# Designing a minibinder against cysteine-rich DPF motif domain-containing protein 1

Target, cysteine-rich DPF motif domain-containing protein 1 from Clupeocephala: MEQTSRQKTFTCQSCGLDSPYSYYGQKPPNTRAIVLLEECFVTKDPFCPEKDTFLVLGSTCSLCSRCVCVGSDCSLFYTKRFCVQCVNEHLEQFPPQIQAELAKKKQQRSEAAAS

Starting binder: QEALEEALEEALDIAEAQKRFARRLPPPRRSYSAVMAFRVPDDPDRTYTIYIDVEYDGGGGVDVTIWVEEN

The two are predicted to dock like this:
Amino acid sequence: MEQTSRQKTFTCQSCGLDSPYSYYGQKPPNTRAIVLLEECFVTKDPFCPEKDTFLVLGSTCSLCSRCVCVGSDCSLFYTKRFCVQCVNEHLEQFPPQIQAELAKKKQQRSEAAAS
Amino acid sequence: QEALEEALEEALDIAEAQKRFARRLPPPRRSYSAVMAFRVPDDPDRTYTIYIDVEYDGGGGVDVTIWVEEN
């Protein structure tokens, strides 16, 4: 029986973004000077393969462990990464500035959908 | 000091890769914003946030704004 290999695939459980990833962690193998503050799913830039540059796809929510991309409609980073669902469920525990920003984005999406 | 400058250059390179990736996301998105956080190993008590805003202008162009803030 041949050994099956599993493709490493990141899928955002909020928006459905789907991408292979090459590394999960805080310090991707080819980084020069930075350390990410969270463990992230990282892939090599497929559009400039001659550059040895990575991009960050997403991470996991600190409350529910769902995989979410770094897009601000799917997650936010406040000391740790939280998916928007968990932020809404625990909204009172976040600073009022964050509460207002989420309310503003929800309002904007509703207005765009109505037009 | 020198480590911070190198980290900022690396963060900008990553943001440019993020921009190229975002250009290939399907419309009809009008915008995409992302936030990533990092630290420099020599000074782990100071943390930074990189913000990336991508706006599609409707004519096939993509406007990207990148900035870094110390937390």

All structures and changes in binding described here come from computation, and none was measured.

## The helix and the strands

Q: Step 1 takes the starting binder as its template, the best design so far. What does mutating glutamate 6 to tryptophan, early in the helix, do?

A: Predicted binding is unchanged. Glu6 rests against the target's Ala33, while the much larger tryptophan only grazes it. Elsewhere, binder Phe38 gains a contact with target Leu36, and binder Asp13 loses its salt bridge to target Arg32. The indole ring seems to find little to cover here, and the mutation is dropped.

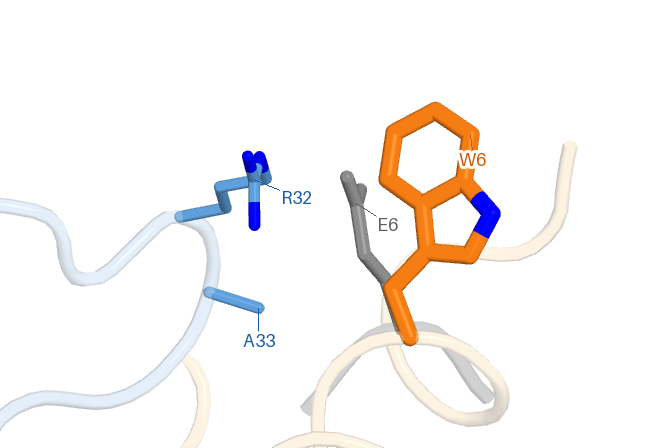
Glutamate 6 to tryptophan beside target Arg32 and Ala33, with the old side chain in gray, the new one in orange and target residues in blue. In every panel, a dashed line is a polar contact in that particular model; a bond that most other predictions lack is treated as absent in the text.

Q: Step 2 changes proline 26 to lysine in a loop and valine 54 to isoleucine in the second strand. How does the pair fare?

A: It leaves predicted binding about the same. Neither position keeps a steady contact with the target before or after, which probably explains the indifference. The template stays.

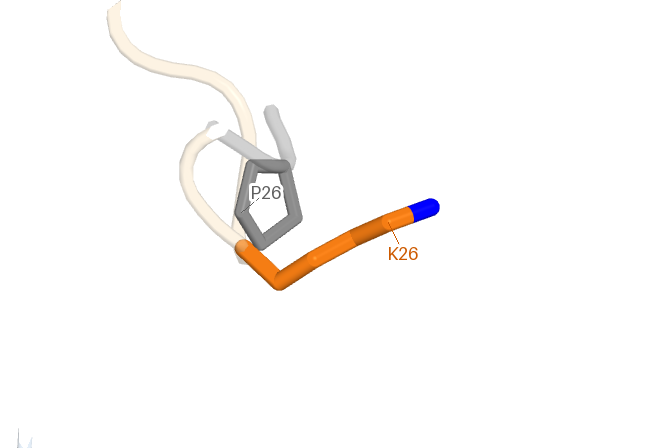
Proline 26 to lysine, with no target residue near enough to draw.

Q: Step 3 mutates methionine 36 to tyrosine and phenylalanine 38 to methionine, both on the first strand. What follows?

A: Predicted binding holds level. Tyr36 keeps the contact with target Val56 and adds target Leu36, while Met38 lies against target Ile34 as the phenylalanine does. Binder Val35 picks up target Phe77, but contacts with the target's Leu17 and Val35 and a hydrogen bond to its Ser72 disappear. This hydrophobic patch appears to accept more than one set of bulky side chains. Neither mutation is kept.

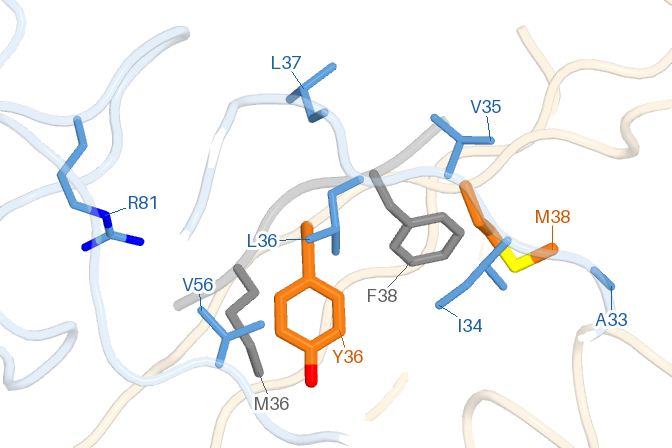
Methionine 36 to tyrosine and phenylalanine 38 to methionine, among target residues including Ile34, Leu36 and Val56.

## Along the helix face

Q: Step 4 tries glutamate 6 to leucine. What is the effect?

A: There is no real change in predicted binding. Like tryptophan, leucine only brushes target Ala33, and binder Tyr32 also loses touch with target Gly71. Two hydrophobic replacements without benefit suggest that position 6 lies at the rim of the interface. Glu6 remains.

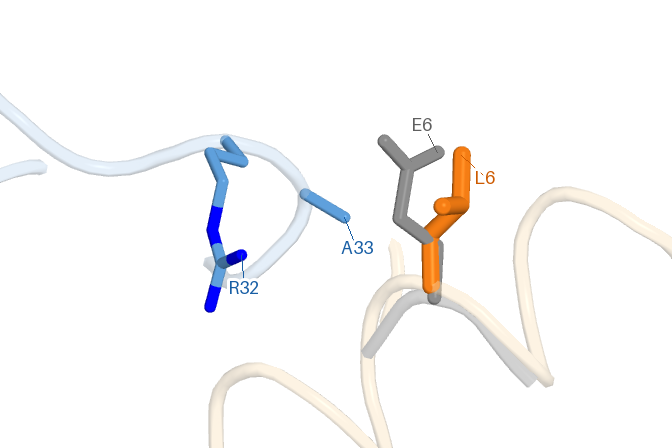
Glutamate 6 to leucine near target Arg32 and Ala33.

Q: In step 5, the mutation is glutamine 18 to threonine, farther along the helix. How does it compare?

A: The variant matches the template in predicted binding and is set aside. Gln18 lies against target Leu55 and Val56 and hydrogen bonds to the backbone of the latter. The shorter threonine loses that bond and hardly reaches Leu55, while binder Phe21 gains target Ser19. The hydrogen bond may be worth little on balance, since its polar groups could otherwise bond to water.

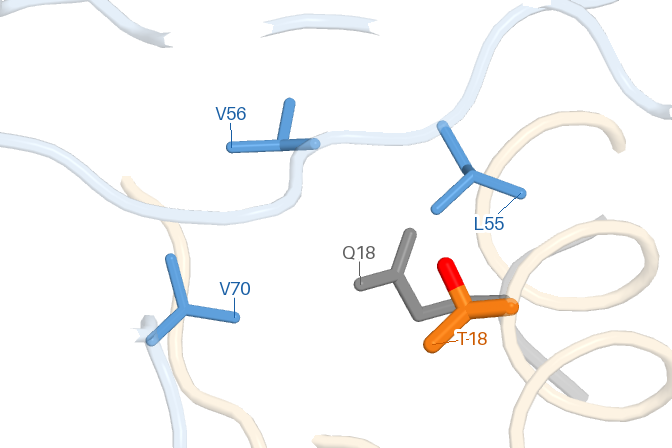
Glutamine 18 to threonine with target Leu55, Val56 and Val70.

Q: Step 6 changes arginine 24 to valine at the far end of the helix. What happens?

A: Predicted binding is unchanged, so Arg24 stays. Both side chains sit against target Phe47. Arginine offers a hydrocarbon stem as well as a charge, and valine's ability to stand in suggests that the charge is dispensable in this template.

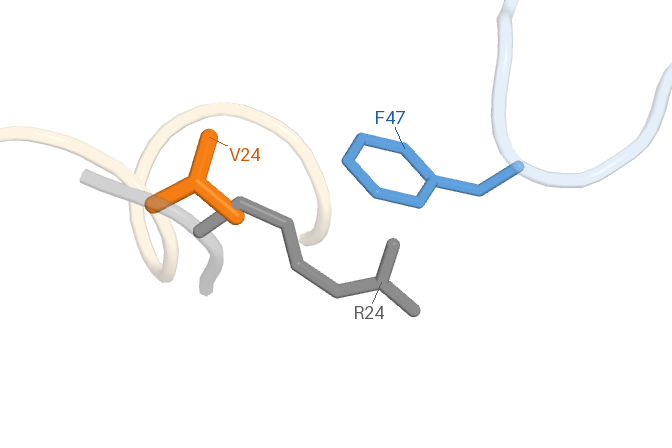
Arginine 24 to valine next to target Phe47.

Q: Step 7 mutates glutamate 10 to alanine within the helix. Which way does the prediction go?

A: Predicted binding is improved, and this variant becomes the template. Glu10 touches target Thr31, Arg32 and Ile34 and hydrogen bonds to the backbone of the target loop from Arg32 to Ile34. Ala10 retains only Thr31. The salt bridge from binder Asp13 to target Arg32 also goes, while binder Pro41 gains target Ile34.

These contacts, mostly losses, do not explain the gain. Alanine favors a helix and avoids the cost of stripping water from a carboxylate, which may outweigh the lost bonds in this setting.

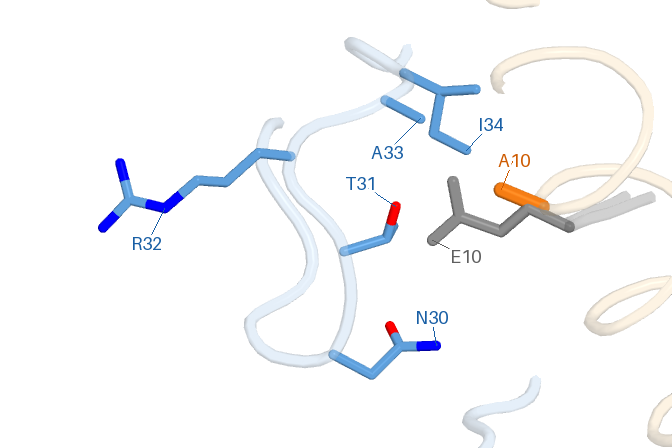
Glutamate 10 to alanine beside the target stretch from Asn30 to Ile34.

## The helix, the pairing strand and its loop

Q: Step 8 combines alanine 10 to glutamate with alanine 37 to glycine in the first strand. What is the result?

A: Predicted binding stays where it is, and so does the template. Glu10 regains its hydrogen bonds to the target loop. Gly37 preserves the backbone pairing with target Leu37 but, lacking a methyl group, no longer packs against that residue or target Phe77. Binder Ala7 gains target Ala33, and target Val70 gains a backbone bond with binder Val35 and a contact with binder Met36. These gains might offset the expected cost of undoing step 7, but the two mutations cannot be judged separately.

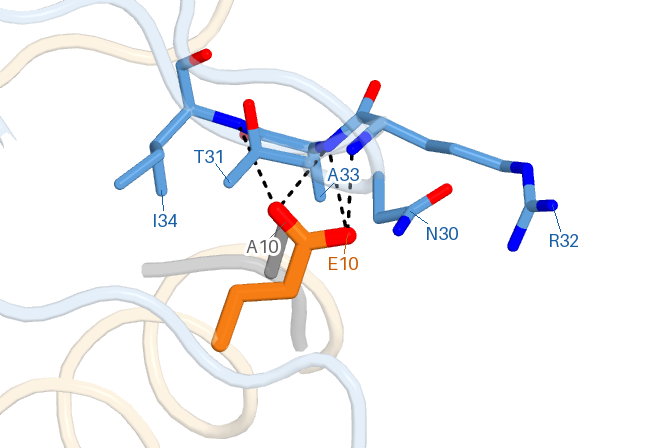
Alanine 10 to glutamate alongside target Asn30 through Ile34.

Q: Step 9 changes isoleucine 14 to leucine in the helix and proline 41 to alanine in the loop after the first strand. How do they do?

A: Together they leave predicted binding unchanged. Ile14 only skims target Ile34, Phe54, Leu55 and Val56, whereas Leu14 settles against the last two. Pro41 covers target Ala33, Ile34 and Val35. Ala41 keeps just Ala33 but adds a backbone hydrogen bond to it, and the same secondary contacts appear as in step 8. Gains and losses may cancel, and neither mutation is adopted.

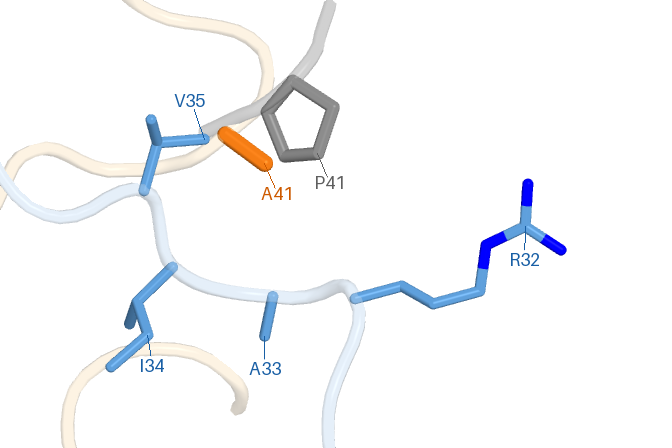
Proline 41 to alanine with target Arg32, Ala33, Ile34 and Val35.

Q: Step 10 makes two helix mutations, glutamate 6 to valine and phenylalanine 21 to isoleucine. What comes of them?

A: Predicted binding is reduced, and the pair is discarded. Position 6 only grazes target Ala33 either way. Phe21 spans target Leu17, Phe47 and Leu55, but Ile21 reaches Leu55 alone. Binder Arg20 replaces binder Ala17 in packing against target Asp45, and binder Arg29 gains a salt bridge to target Asp73.

Since position 6 tolerates other residues, withdrawing the ring from this hydrophobic cluster is the likelier cause. Neither mutation is tested alone, however, and both add β-branched residues, which suit helices less well than many others.

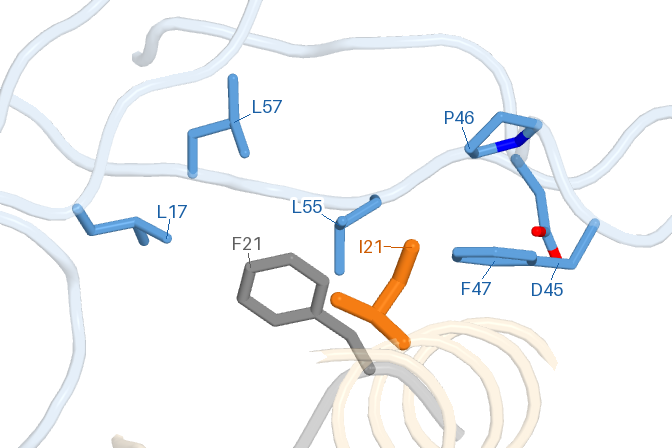
Phenylalanine 21 to isoleucine amid target residues including Leu17, Phe47 and Leu55.

Q: Step 11 pairs arginine 24 to leucine in the helix with arginine 39 to proline just past the first strand. What is the outcome?

A: Predicted binding is sharply reduced, and the template stands. The variant cannot be placed reliably on the target, so its contacts are unknown. In the template, Arg24 touches target Phe47, while Arg39 pairs backbone to backbone with target Val35 and lies against both it and target Leu37. Proline has no amide hydrogen and restricts the backbone, so it plausibly disrupts this pairing, although Leu24 may contribute too.

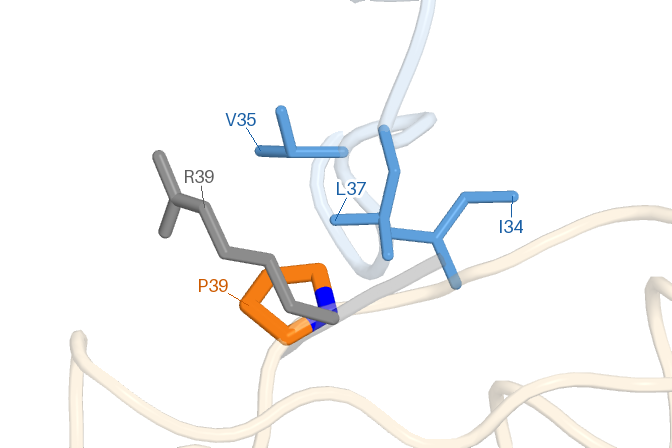
Arginine 39 to proline, laid onto the template's pose, with target Ile34, Val35 and Leu37.

Q: Step 12 tests isoleucine 14 to leucine by itself. What does it do?

A: It makes no appreciable difference to predicted binding and is not retained. Leu14 turns isoleucine's glancing contacts with target Phe54 and Val56 into firmer ones, and binder Arg29 forms a salt bridge with target Asp73. Closer packing here is apparently not enough on its own.

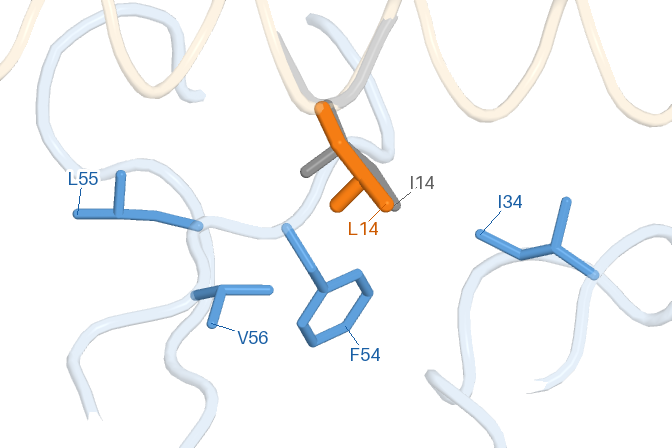
Isoleucine 14 to leucine with target Ile34, Phe54, Leu55 and Val56.

Q: Step 13 mutates alanine 7 to arginine and arginine 24 to phenylalanine, toward opposite ends of the helix. How does the design respond?

A: Its predicted binding is reduced, so both are dropped. Arg7, like alanine, scarcely meets target Ala33 and Ile34, and Phe24 keeps the contact with target Phe47. Binder Gln18 gains packing against target Val56, but binder Pro41 loses target Ala33 and Ile34. A long arginine might crowd that corner, or the ring might fit poorly at position 24; this step cannot tell which.

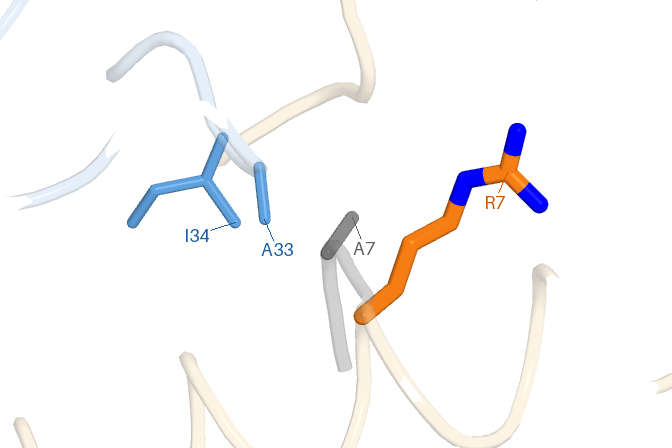
Alanine 7 to arginine near target Ala33 and Ile34.

Q: Step 14 joins isoleucine 14 to leucine with valine 35 to alanine in the binder's first strand. What is the effect?

A: Predicted binding is greatly improved, and both mutations enter the template. Leu14 rests on target Val56, and Ala35 keeps valine's backbone hydrogen bond to target Arg81. Binder Ala10 gains target Ile34, while binder Ala17 loses target Asp45.

Leu14 alone is neutral on the same template in step 12, so Ala35 makes the difference, by itself or in concert with Leu14. The contacts do not show why. Perhaps a smaller side chain lets the strand sit more comfortably against the target.

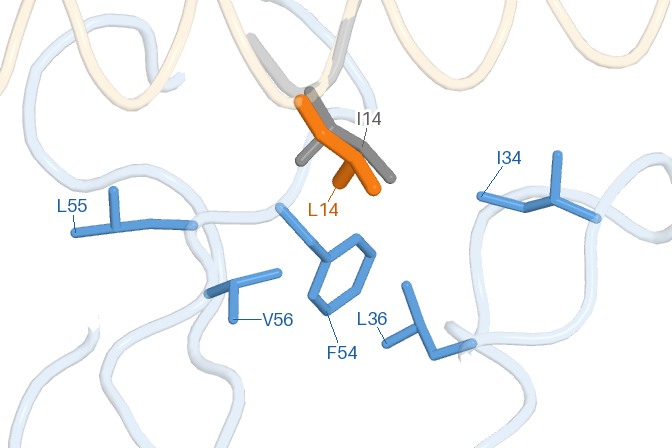
Isoleucine 14 to leucine among target Ile34, Leu36, Phe54, Leu55 and Val56.

Q: Step 15 applies alanine 10 to glutamate and alanine 37 to glycine to this new template. How does the pair fare here?

A: Once again predicted binding is unchanged, and the pair is left out. Glu10 bonds to the backbone of target Arg32, Ala33 and Ile34. Gly37 keeps its backbone pairing but gives up the packing against target Leu37 and Phe77, and binder Phe38 loses target Leu36. Polar gains may be balancing hydrophobic losses, so glutamate at position 10 need not always be a liability.

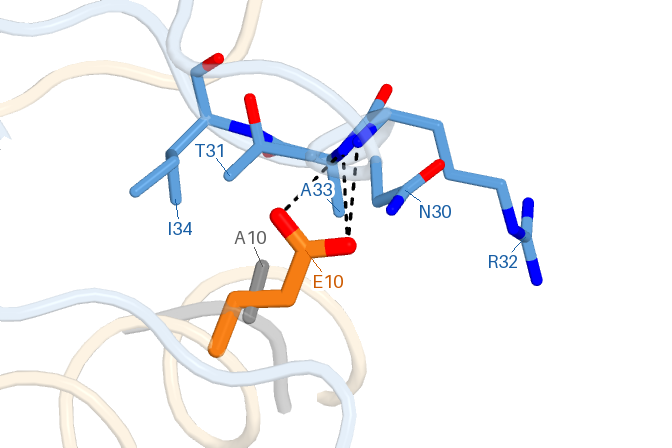
Alanine 10 to glutamate next to target Asn30 through Ile34.

Q: Step 16 changes arginine 24 to isoleucine in the helix. What happens?

A: The mutation reduces predicted binding and is rejected. Ile24 still touches target Phe47, but binder Phe21, a helical turn away, no longer does. Valine is tolerated in step 6, so lost charge or β-branching alone is an unconvincing explanation. Isoleucine's extra bulk may disturb the meeting of the two rings, or the present template may be less forgiving.

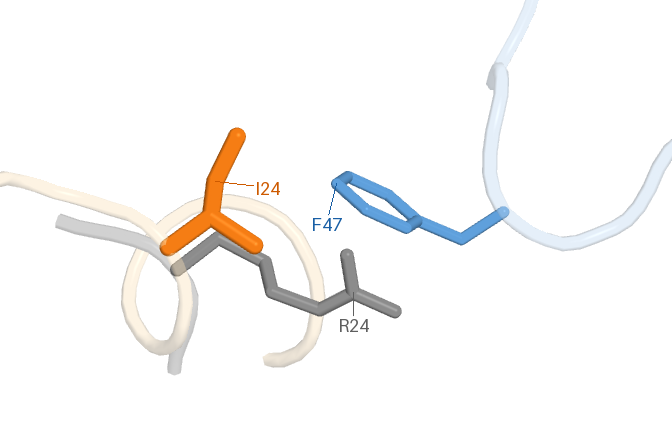
Arginine 24 to isoleucine beside target Phe47.

## The whole interface

The best design comes from step 14 and carries glutamate 10 to alanine, isoleucine 14 to leucine and valine 35 to alanine. Its predicted binding is greatly improved over the start, and its interface is modelled with confidence.

Final binder: QEALEEALEAALDLAEAQKRFARRLPPPRRSYSAAMAFRVPDDPDRTYTIYIDVEYDGGGGVDVTIWVEEN

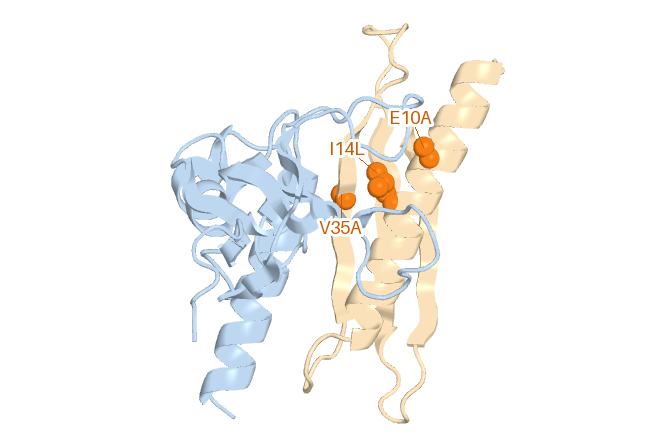
The final complex, with the target in pale blue, the binder in pale orange and side chains that differ from the start as orange spheres.

The predictions favor a binder that engages this target through the backbone of a strand and its adjoining loop. Binder Ser33, Ala37 and Arg39 pair with target Ser72, Leu37 and Val35, respectively, and the backbone of binder Ala35 bonds to target Arg81. Alanine is preferred to valine at position 35, at least alongside Leu14. Bulky, largely nonpolar residues at binder positions 36 and 38 cover target Val56, Ile34 and Leu36.

On the helix, the predictions favor a small Ala10 against the target loop, Leu14 against target Val56, and an aromatic Phe21 among target Leu17, Phe47 and Leu55. Binder Arg20 supplies a salt bridge to target Asp45, and binder Arg24 flanks target Phe47. Hydrophobic residues at position 6 bring no predicted benefit.

The predictions disfavor isoleucine at binder position 24. With less certainty, because these mutations come in pairs, they also argue against proline at 39, isoleucine at 21, and arginine at 7 combined with phenylalanine at 24.